# Mutations in a nanobody directed at a DUF1499 domain-containing protein

The target was a DUF1499 domain-containing protein from Euryarchaeota.

Target sequence: MHPGEPSAIAPSTFEFYIGGSVGPSLYVRMVDGRLLYERASAGGYSGVVMEASPTPEEWGRFMETADRLGIREWEPEYVSAHSCCDVTYWHLRIEVDGRQIVVRGASGYPGSAGPEVSREFREFRAAVERLIGGSR

Starting nanobody, numbered sequentially rather than by an antibody scheme: QLQLVESGGGLVQPGGSLRLSCEASGFIFEIFLSAWYRQAPGKQRELVAFILSRGSTAYADSVKGRFTISRDNAKNTVYLQMNSLRPEDTAIYYCAKISFDPGGFFRQYWGKGTPVTVSS

The predicted pose of the binder on its target:
């Protein structure tokens, strides 16, 4: 290993939100090199902010996964024409190779023509969960 | 603190039209999404339409082709044009916005609602 290499893998910007009109939400953001995150139930958030400090190796795996899922080619907005009542909102801001990528969705996902959650998005969400929760 | 005020509701006959407005005031943070919801007596609040920051829109099936969401960013206002109104459109209509404020908190903002009654 090379301690100097892993620090170049972490993005300078990372922000991810997913939530809906009911049910739990997750908001993750990078502040001063750390990840702050909070979860909320349908009744709102409590203001309890958790912290994660992914290792360079964990960042490397996350970024490799994101790249394989096609994040560089994701459209700026994903909206399902079939949407109704229980819309899932999500937002991603991330730096990749010096470029800021901003993607937002409302019951629409990369790799899906309708409101169903795509394989790509499920895998991306799982990668975010691993990043904030460690080796789960 | 963002505040949302709806206007434009009222009593209208079936087949008529109304245009709802939602004006935002106060501190305006990055708005991810603006939406209209409605709640009829005895029913749960339901999504009617939304518009994302780059202009993508979506509508509930029950209003497609009759309602149009639009916005005027210079006025911080979102509109709902409601045509071909039916008695089942009777509800209190709420404006909602999702934003991420500078303190790093996700916030949902709701107006107080504007009533719409479709009745002869």
């Amino acid at each position: 290993m090379h301690p100097g290499e892993p620090s170049a893998i972490a993005p300078s910007t990372f922000e991810f939100y997913i939530g809906g009109s009911v049910g739990p939400s997750l908001y993750v953001r990078m502040v001063d090199g750390r990840l702050l995150y909070e979860r909320a139930s349908a009744g709102g958030y409590s203001g309890v902010v958790m912290e994660a400090s992914p290792t360079p190796e964990e960042w490397g795996r996350f970024m490799e996964t994101a790249d394989r899922l096609g994040i560089r080619e994701w459209e700026p907005e994903y909206v399902s024409a079939h949407s109704c009542c229980d819309v899932t909102y999500w937002h991603l801001r991330i730096e990749v190779d010096g470029r800021q990528i901003v993607v937002r969705g409302a019951s629409g996902y990369p790799g899906s023509a309708g409101p169903e959650v795509s394989r790509e998005f499920r895998e991306f969400r799982a990668a975010v969960e691993r990043l904030i929760g460690g080796s789960r | 603190q963002l505040q949302l005020v709806e206007s434009g509701g009222g009593l209208v006959q079936p087949g008529g039209s109304l245009r709802l407005s939602c004006e935002a005031s106060g501190f305006i943070f990055e708005i991810f999404l603006s939406a209209w919801y409605r709640q009829a007596p005895g029913k749960q609040r339901e999504l009617v339409a939304f518009i994302l920051s780059r202009g993508s829109t979506a509508y509930a099936d029950s209003v497609k082709g009759r309602f149009t969401i639009s916005r005027d960013n210079a006025k911080n206002t979102v509109y709902l044009q409601m045509n071909s109104l039916r008695p089942e459109d009777t509800a209190i209509y709420y404006c909602a916005k999702i934003s991420f404020d500078p303190g790093g908190f996700f916030r949902q903002y709701w107006g107080k609602g504007t009533p719409v009654t479709v009745s002869s």

All structures and outcomes described here were computed, not measured, and real binding may differ.

## 1. Glutamate at 32, arginine at 55

With glutamate in place of Phe32 and arginine in place of Gly55, the binder was predicted to grip about as tightly as the starting design, which served as the reference. In CDR1, Phe32 had rested against the target's Tyr89 and Arg104. Glutamate kept both partners, through a hydrogen bond and a salt bridge respectively, but the binder's Glu30 lost its own bridge to Arg104, perhaps offsetting the gain. Arg55, in CDR2, found no stable partner. Neither mutation was kept.

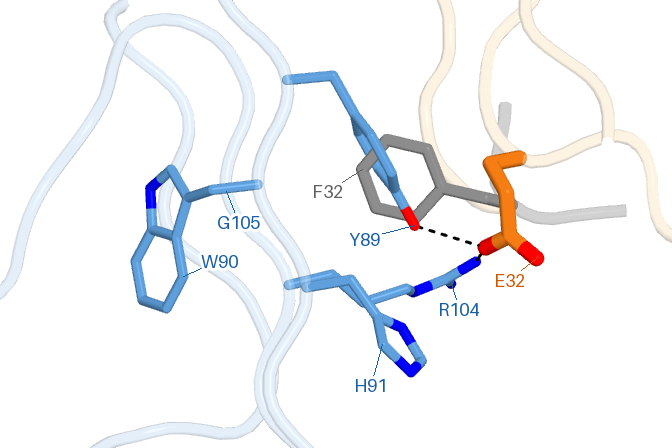
Glutamate (orange) in place of Phe32 (gray), with target residues in blue, including Tyr89, His91 and Arg104. Throughout, dashed lines are the polar contacts of just the one model drawn; a bond that most other predictions lack is treated as absent in the text.

## 2. Tyrosine at 50

The mutation was tyrosine in place of Phe50, and predicted affinity went down. This CDR2 ring had lain on a nonpolar patch formed by the target's Val79, Val87 and Ala106. An added hydroxyl may be costly to bury there, although the candidate could not be placed reliably on the target. Phe50 stayed.

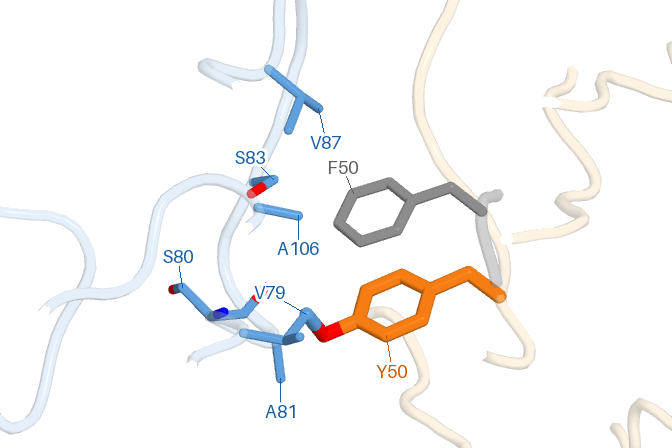
Tyrosine in place of Phe50, near the target's Val79, Val87 and Ala106.

## 3. Asparagine at 52

Asparagine in place of Leu52 was modeled next, and it appeared to impair binding severely. The CDR2 leucine had contacted the target's Glu77, Val79 and Ala106. The new complex was too uncertain to interpret, but a polar amide would plausibly cover this largely nonpolar surface poorly. Leu52 was retained.

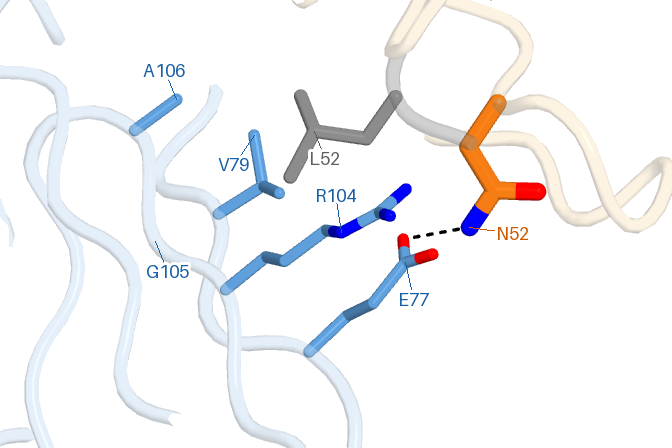
Asparagine in place of Leu52, near the target's Glu77, Val79 and Ala106.

## 4. Arginine at 30 and 105

The candidate with arginine in place of both Glu30 and Phe105 was no different from the reference in predicted binding. In CDR1, Glu30's salt bridges to the target's Arg93 and Arg104 gave way to a positive charge beside Arg104. In CDR3, where Phe105 had only grazed the surface, arginine paired with the target's Glu38 and leaned on its Tyr45. A loss and a gain may have canceled, and the reference stood.

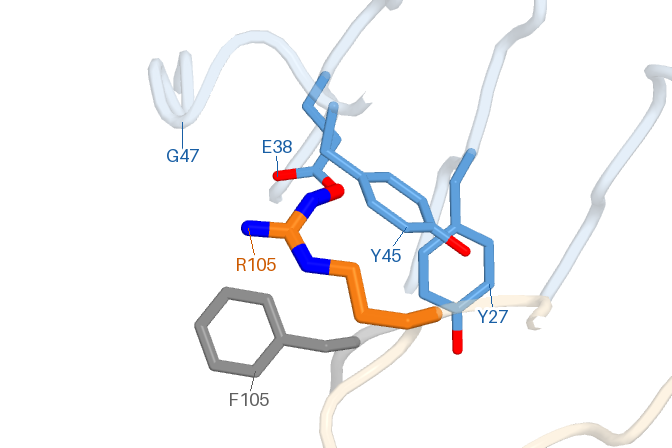
Arginine in place of Phe105, with the target's Tyr27, Glu38 and Tyr45.

## 5. Tyrosine at 55, isoleucine at 107

With tyrosine in place of Gly55 and isoleucine in place of Arg107, predicted binding fell sharply. Gly55 had only brushed the target's Glu77, and Arg107, in CDR3, had made no lasting contact. These contacts did not explain the loss, and the candidate gave no dependable structure. Neither mutation could be blamed alone, and both were dropped.

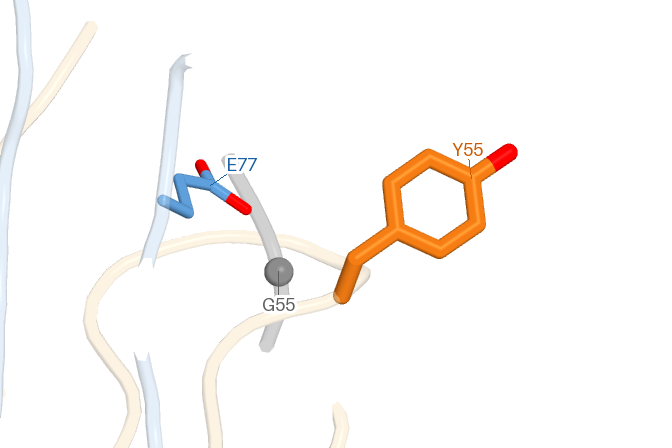
Tyrosine in place of Gly55, beside the target's Glu77.

## 6. Tyrosine at 54

Tyrosine in place of Arg54 seemed unfavorable to binding in the prediction. The CDR2 arginine had lain along the target's Pro76 and Glu77, with a backbone hydrogen bond to the latter. Removing a positive charge near that acid may have mattered, but the new arrangement was uncertain. Arg54 remained.

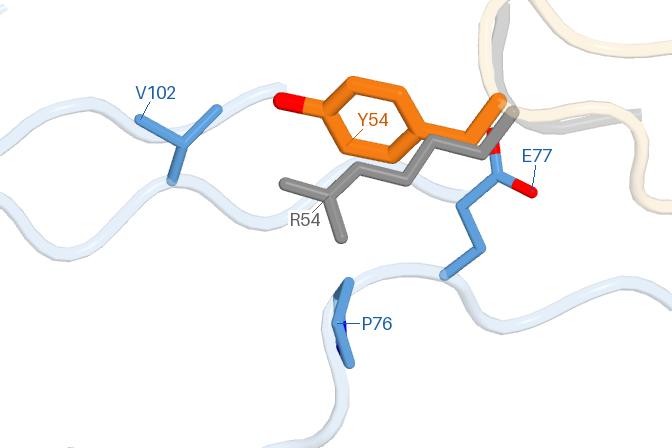
Tyrosine in place of Arg54, with the target's Pro76, Glu77 and Val102.

## 7. Glutamate at 57

Once glutamate stood in place of Thr57, the binder was expected to hold about as tightly as the reference. Both side chains merely skimmed the target's Val79, so this CDR2 position was probably too peripheral for the charge to count. The mutation was not adopted.

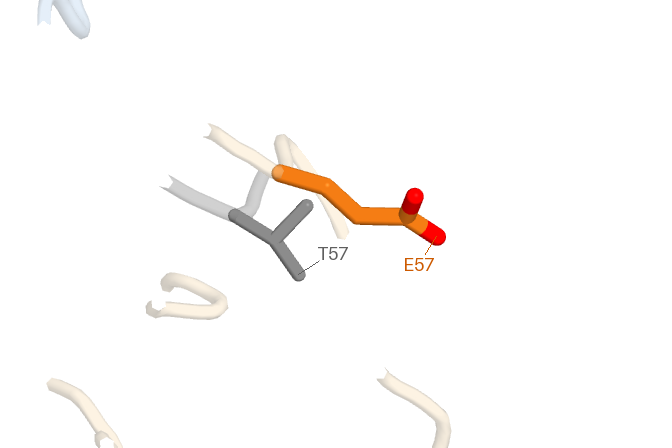
Glutamate in place of Thr57, with no target residue near enough to be drawn.

## 8. Arginine at 100

This candidate carried arginine in place of Phe100, and predicted affinity went up greatly. The CDR3 phenylalanine had sat among the target's Tyr17, Tyr27 and His91. Arginine instead formed a salt bridge with the target's Glu15, which apparently outweighed the nearby positive charge of its Arg93. Elsewhere, the binder's Leu33 met the target's Val87 and framework Tyr37 hydrogen-bonded to the target's Asp86, while the binder's Phe32 left the target's Arg104. This candidate became the reference.

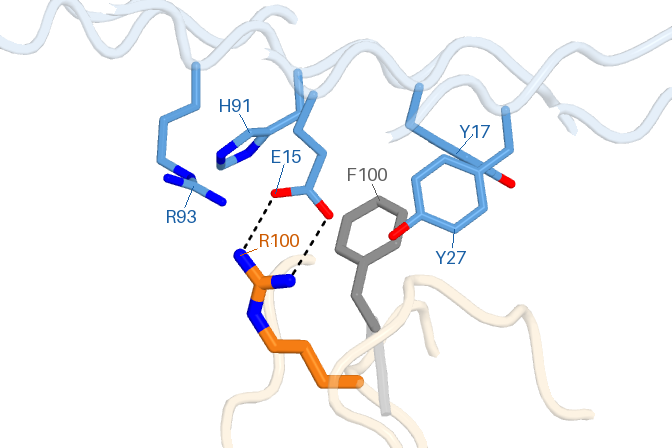
Arginine in place of Phe100, among the target's Glu15, Tyr17, Tyr27, His91 and Arg93.

## 9. Asparagine at 106

When modeled, asparagine in place of Phe106 appeared to impair binding. In the new reference, this CDR3 ring lay against the target's Glu15, Tyr17, Tyr27 and His91, and its backbone hydrogen-bonded to Tyr27. Asparagine still touched both tyrosines and formed hydrogen bonds to Glu15 and His91, but lost the backbone bond. The polar contacts seemingly could not replace a broad ring among aromatic neighbors, and Phe106 was kept.

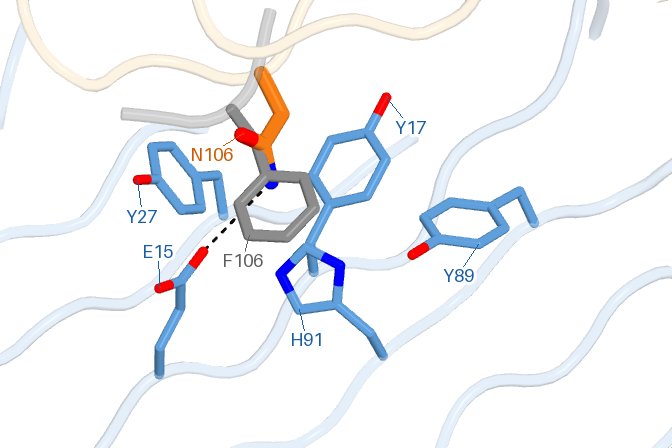
Asparagine in place of Phe106, with the target's Glu15, Tyr17, Tyr27 and His91.

## 10. Isoleucine at 105, lysine at 107

The candidate with isoleucine in place of Phe105 and lysine in place of Arg107 matched the reference in predicted binding. Isoleucine preserved the contacts that phenylalanine now made with the target's Tyr27 and Arg29. Lysine gave up the salt bridge that Arg107 had acquired with the target's Glu38, suggesting that this pair contributed little. The reference was unchanged.

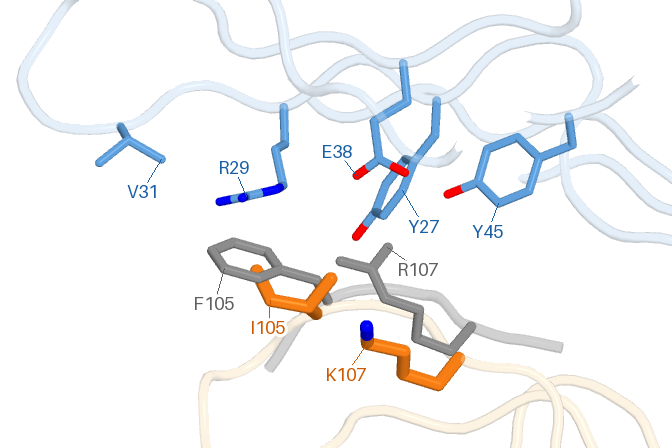
Isoleucine in place of Phe105 and lysine in place of Arg107, near the target's Tyr27, Arg29 and Glu38.

## 11. Phenylalanine at 56

With phenylalanine in place of Ser56, predicted binding rose. The serine had hydrogen-bonded to the target's Glu77, whereas the ring spread over its Val79, Ser80 and Ala81. This wider coverage by CDR2 probably repaid the lost bond and other losses, including the contact of the binder's Phe50 with Val79. The mutation joined Arg100 in the reference.

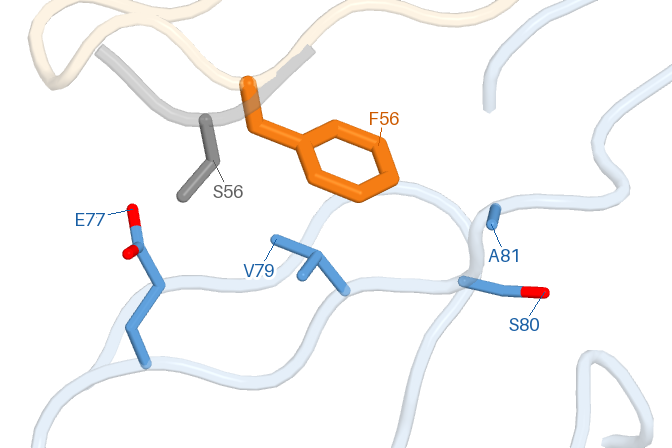
Phenylalanine in place of Ser56, with the target's Glu77, Val79, Ser80 and Ala81.

## 12. Serine at 29, arginine at 105

Serine in place of Phe29, together with arginine in place of Phe105, seemed favorable to predicted binding. Position 29, in CDR1, had no persistent target contact in either form. Arg105 still lay against the target's Tyr27 and Arg29, despite the latter's like charge, but no longer reached its Val31. The binder also gained a hydrogen bond from Ser53 to the target's Arg104 and a contact from Gln108 to the target's Ser21. The contacts at the mutated sites did not explain the gain, and neither mutation could be credited alone. Both passed into the reference.

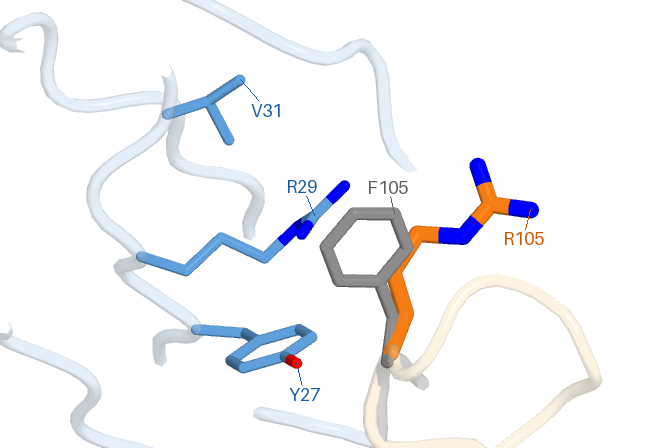
Arginine in place of Phe105, beside the target's Tyr27, Arg29 and Val31.

## 13. Arginine at 50, tryptophan at 106

Given arginine in place of Phe50 and tryptophan in place of Phe106, the binder was predicted to grip far more loosely than the reference. Arg50 left the target's Val87 and Ala106 for its Val79 and the backbone of Ser80. Trp106 kept the target's Tyr17 and His91 but exchanged Glu15 and Tyr27 for Tyr89 and Tyr45, and the whole binder shifted. A charge on the nonpolar patch, an oversized ring or both may have been responsible. The pair was discarded.

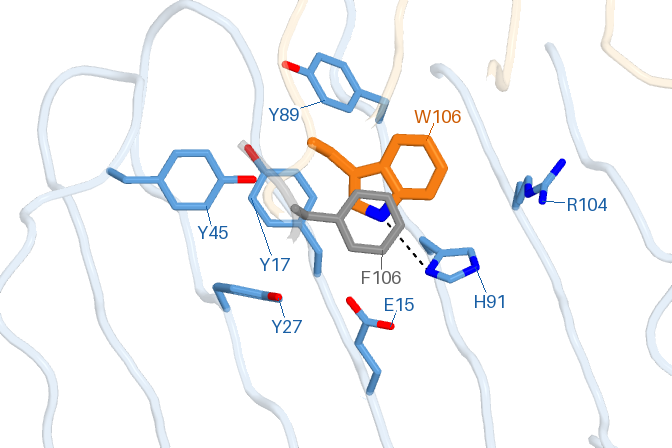
Tryptophan in place of Phe106, among the target's Tyr17, Tyr27, Tyr45, Tyr89 and His91.

## 14. Leucine at 50

Here the mutation was leucine in place of Phe50, and computed affinity declined. Leucine reached the same target residues, Val87 and Ala106, although the binder's Leu33 lost its contact with Val87. Taken with the tyrosine result, this suggested that the site favored both the size of a ring and an entirely nonpolar side chain. Phe50 again stayed.

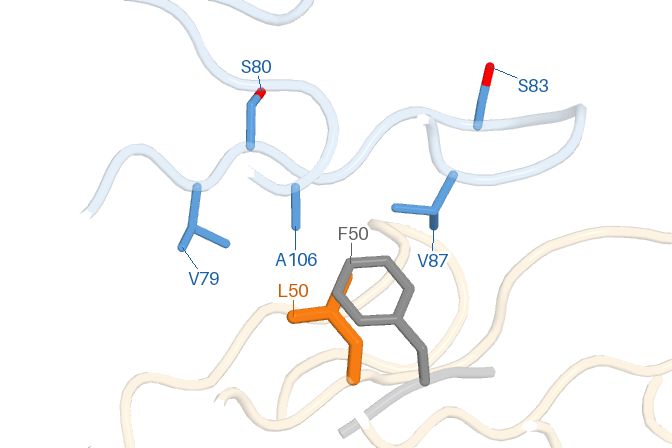
Leucine in place of Phe50, near the target's Val79, Val87 and Ala106.

## 15. Glutamine at 105

Modeling glutamine in place of Arg105 appeared to leave binding unaffected. Glutamine removed the like charge beside the target's Arg29 and hydrogen-bonded to that residue and to the target's Tyr27. That this seemingly better match brought no benefit suggested a permissive position. The reference kept Arg105.

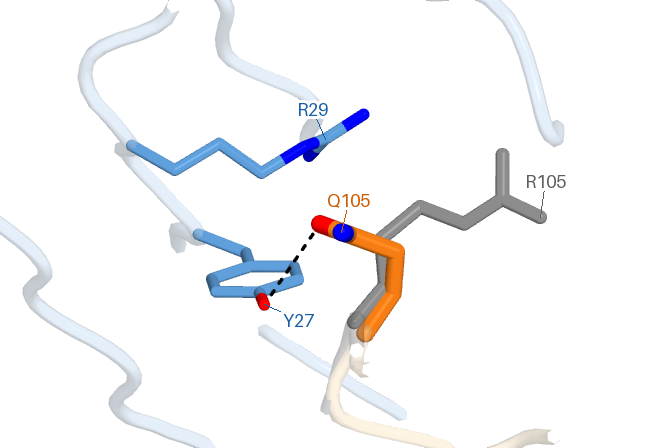
Glutamine in place of Arg105, with the target's Tyr27 and Arg29.

## 16. Tyrosine at 52, threonine at 108

The candidate with tyrosine in place of Leu52 and threonine in place of Gln108 was predicted to be a weaker binder than the reference. Tyr52 kept the target's Val79 but traded its Ala106 for Glu77. In CDR3, the shorter Thr108 still touched the target's Ser21 but lacked glutamine's hydrogen bonds to the target backbone at Gly20 and Gly23. Either change could have caused the decline, and neither was kept.

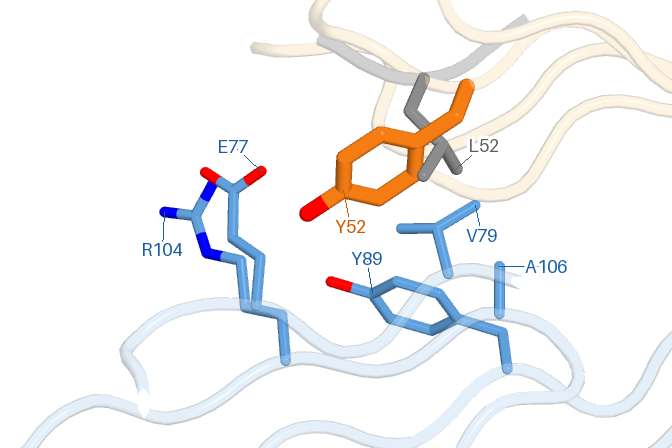
Tyrosine in place of Leu52, near the target's Glu77, Val79, Arg104 and Ala106.

## 17. Alanine at 53

With alanine in place of Ser53, predicted binding stayed level. Removing the hydroxyl from this CDR2 residue ended its hydrogen bond to the target's Arg104. Such a bond may be worth little where water can substitute for it. The reference was retained.

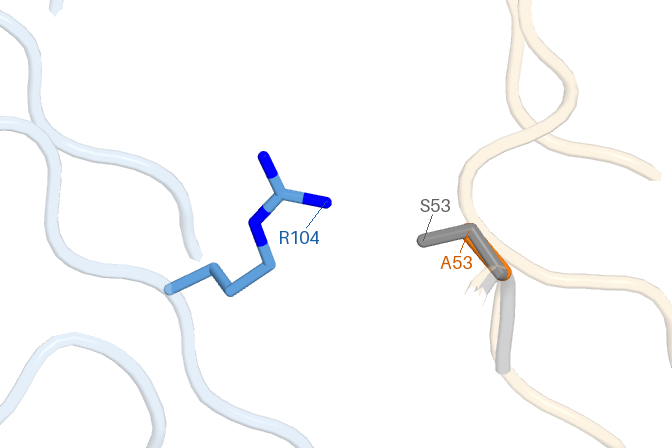
Alanine in place of Ser53, beside the target's Arg104.

## The final design and the target's preferences

Candidate 12 was the best overall, with predicted binding far stronger than that of the starting design. It carried serine in place of Phe29, phenylalanine in place of Ser56, and arginine in place of both Phe100 and Phe105.

Final sequence: QLQLVESGGGLVQPGGSLRLSCEASGFISEIFLSAWYRQAPGKQRELVAFILSRGFTAYADSVKGRFTISRDNAKNTVYLQMNSLRPEDTAIYYCAKISRDPGGRFRQYWGKGTPVTVSS

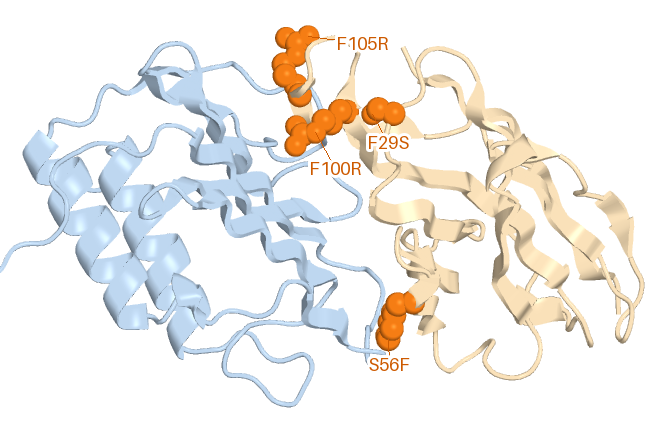
The final complex, with the target in pale blue, the binder in pale orange and the side chains that differ from the start as orange spheres.

In CDR2, the predictions favored nonpolar side chains: Phe50 and Leu52 over the target's Val79, Val87 and Ala106, and Phe56 along the target from Val79 to Ala81. In CDR3, they favored arginine at 100 to pair with the target's Glu15, and phenylalanine at 106 against its Tyr17, Tyr27 and His91. The binder's Gln108 and Ser29 were reasonable to retain, though neither was varied alone, while positions 53, 57 and 105 tolerated the substitutions tried.

The predictions disfavored tyrosine or leucine at binder position 50, asparagine at 52 or 106, and tyrosine at 54. Arginine at 50, tyrosine at 52 or 55, tryptophan at 106, isoleucine at 107 and threonine at 108 also warranted caution, although each appeared only as half of an unfavorable pair.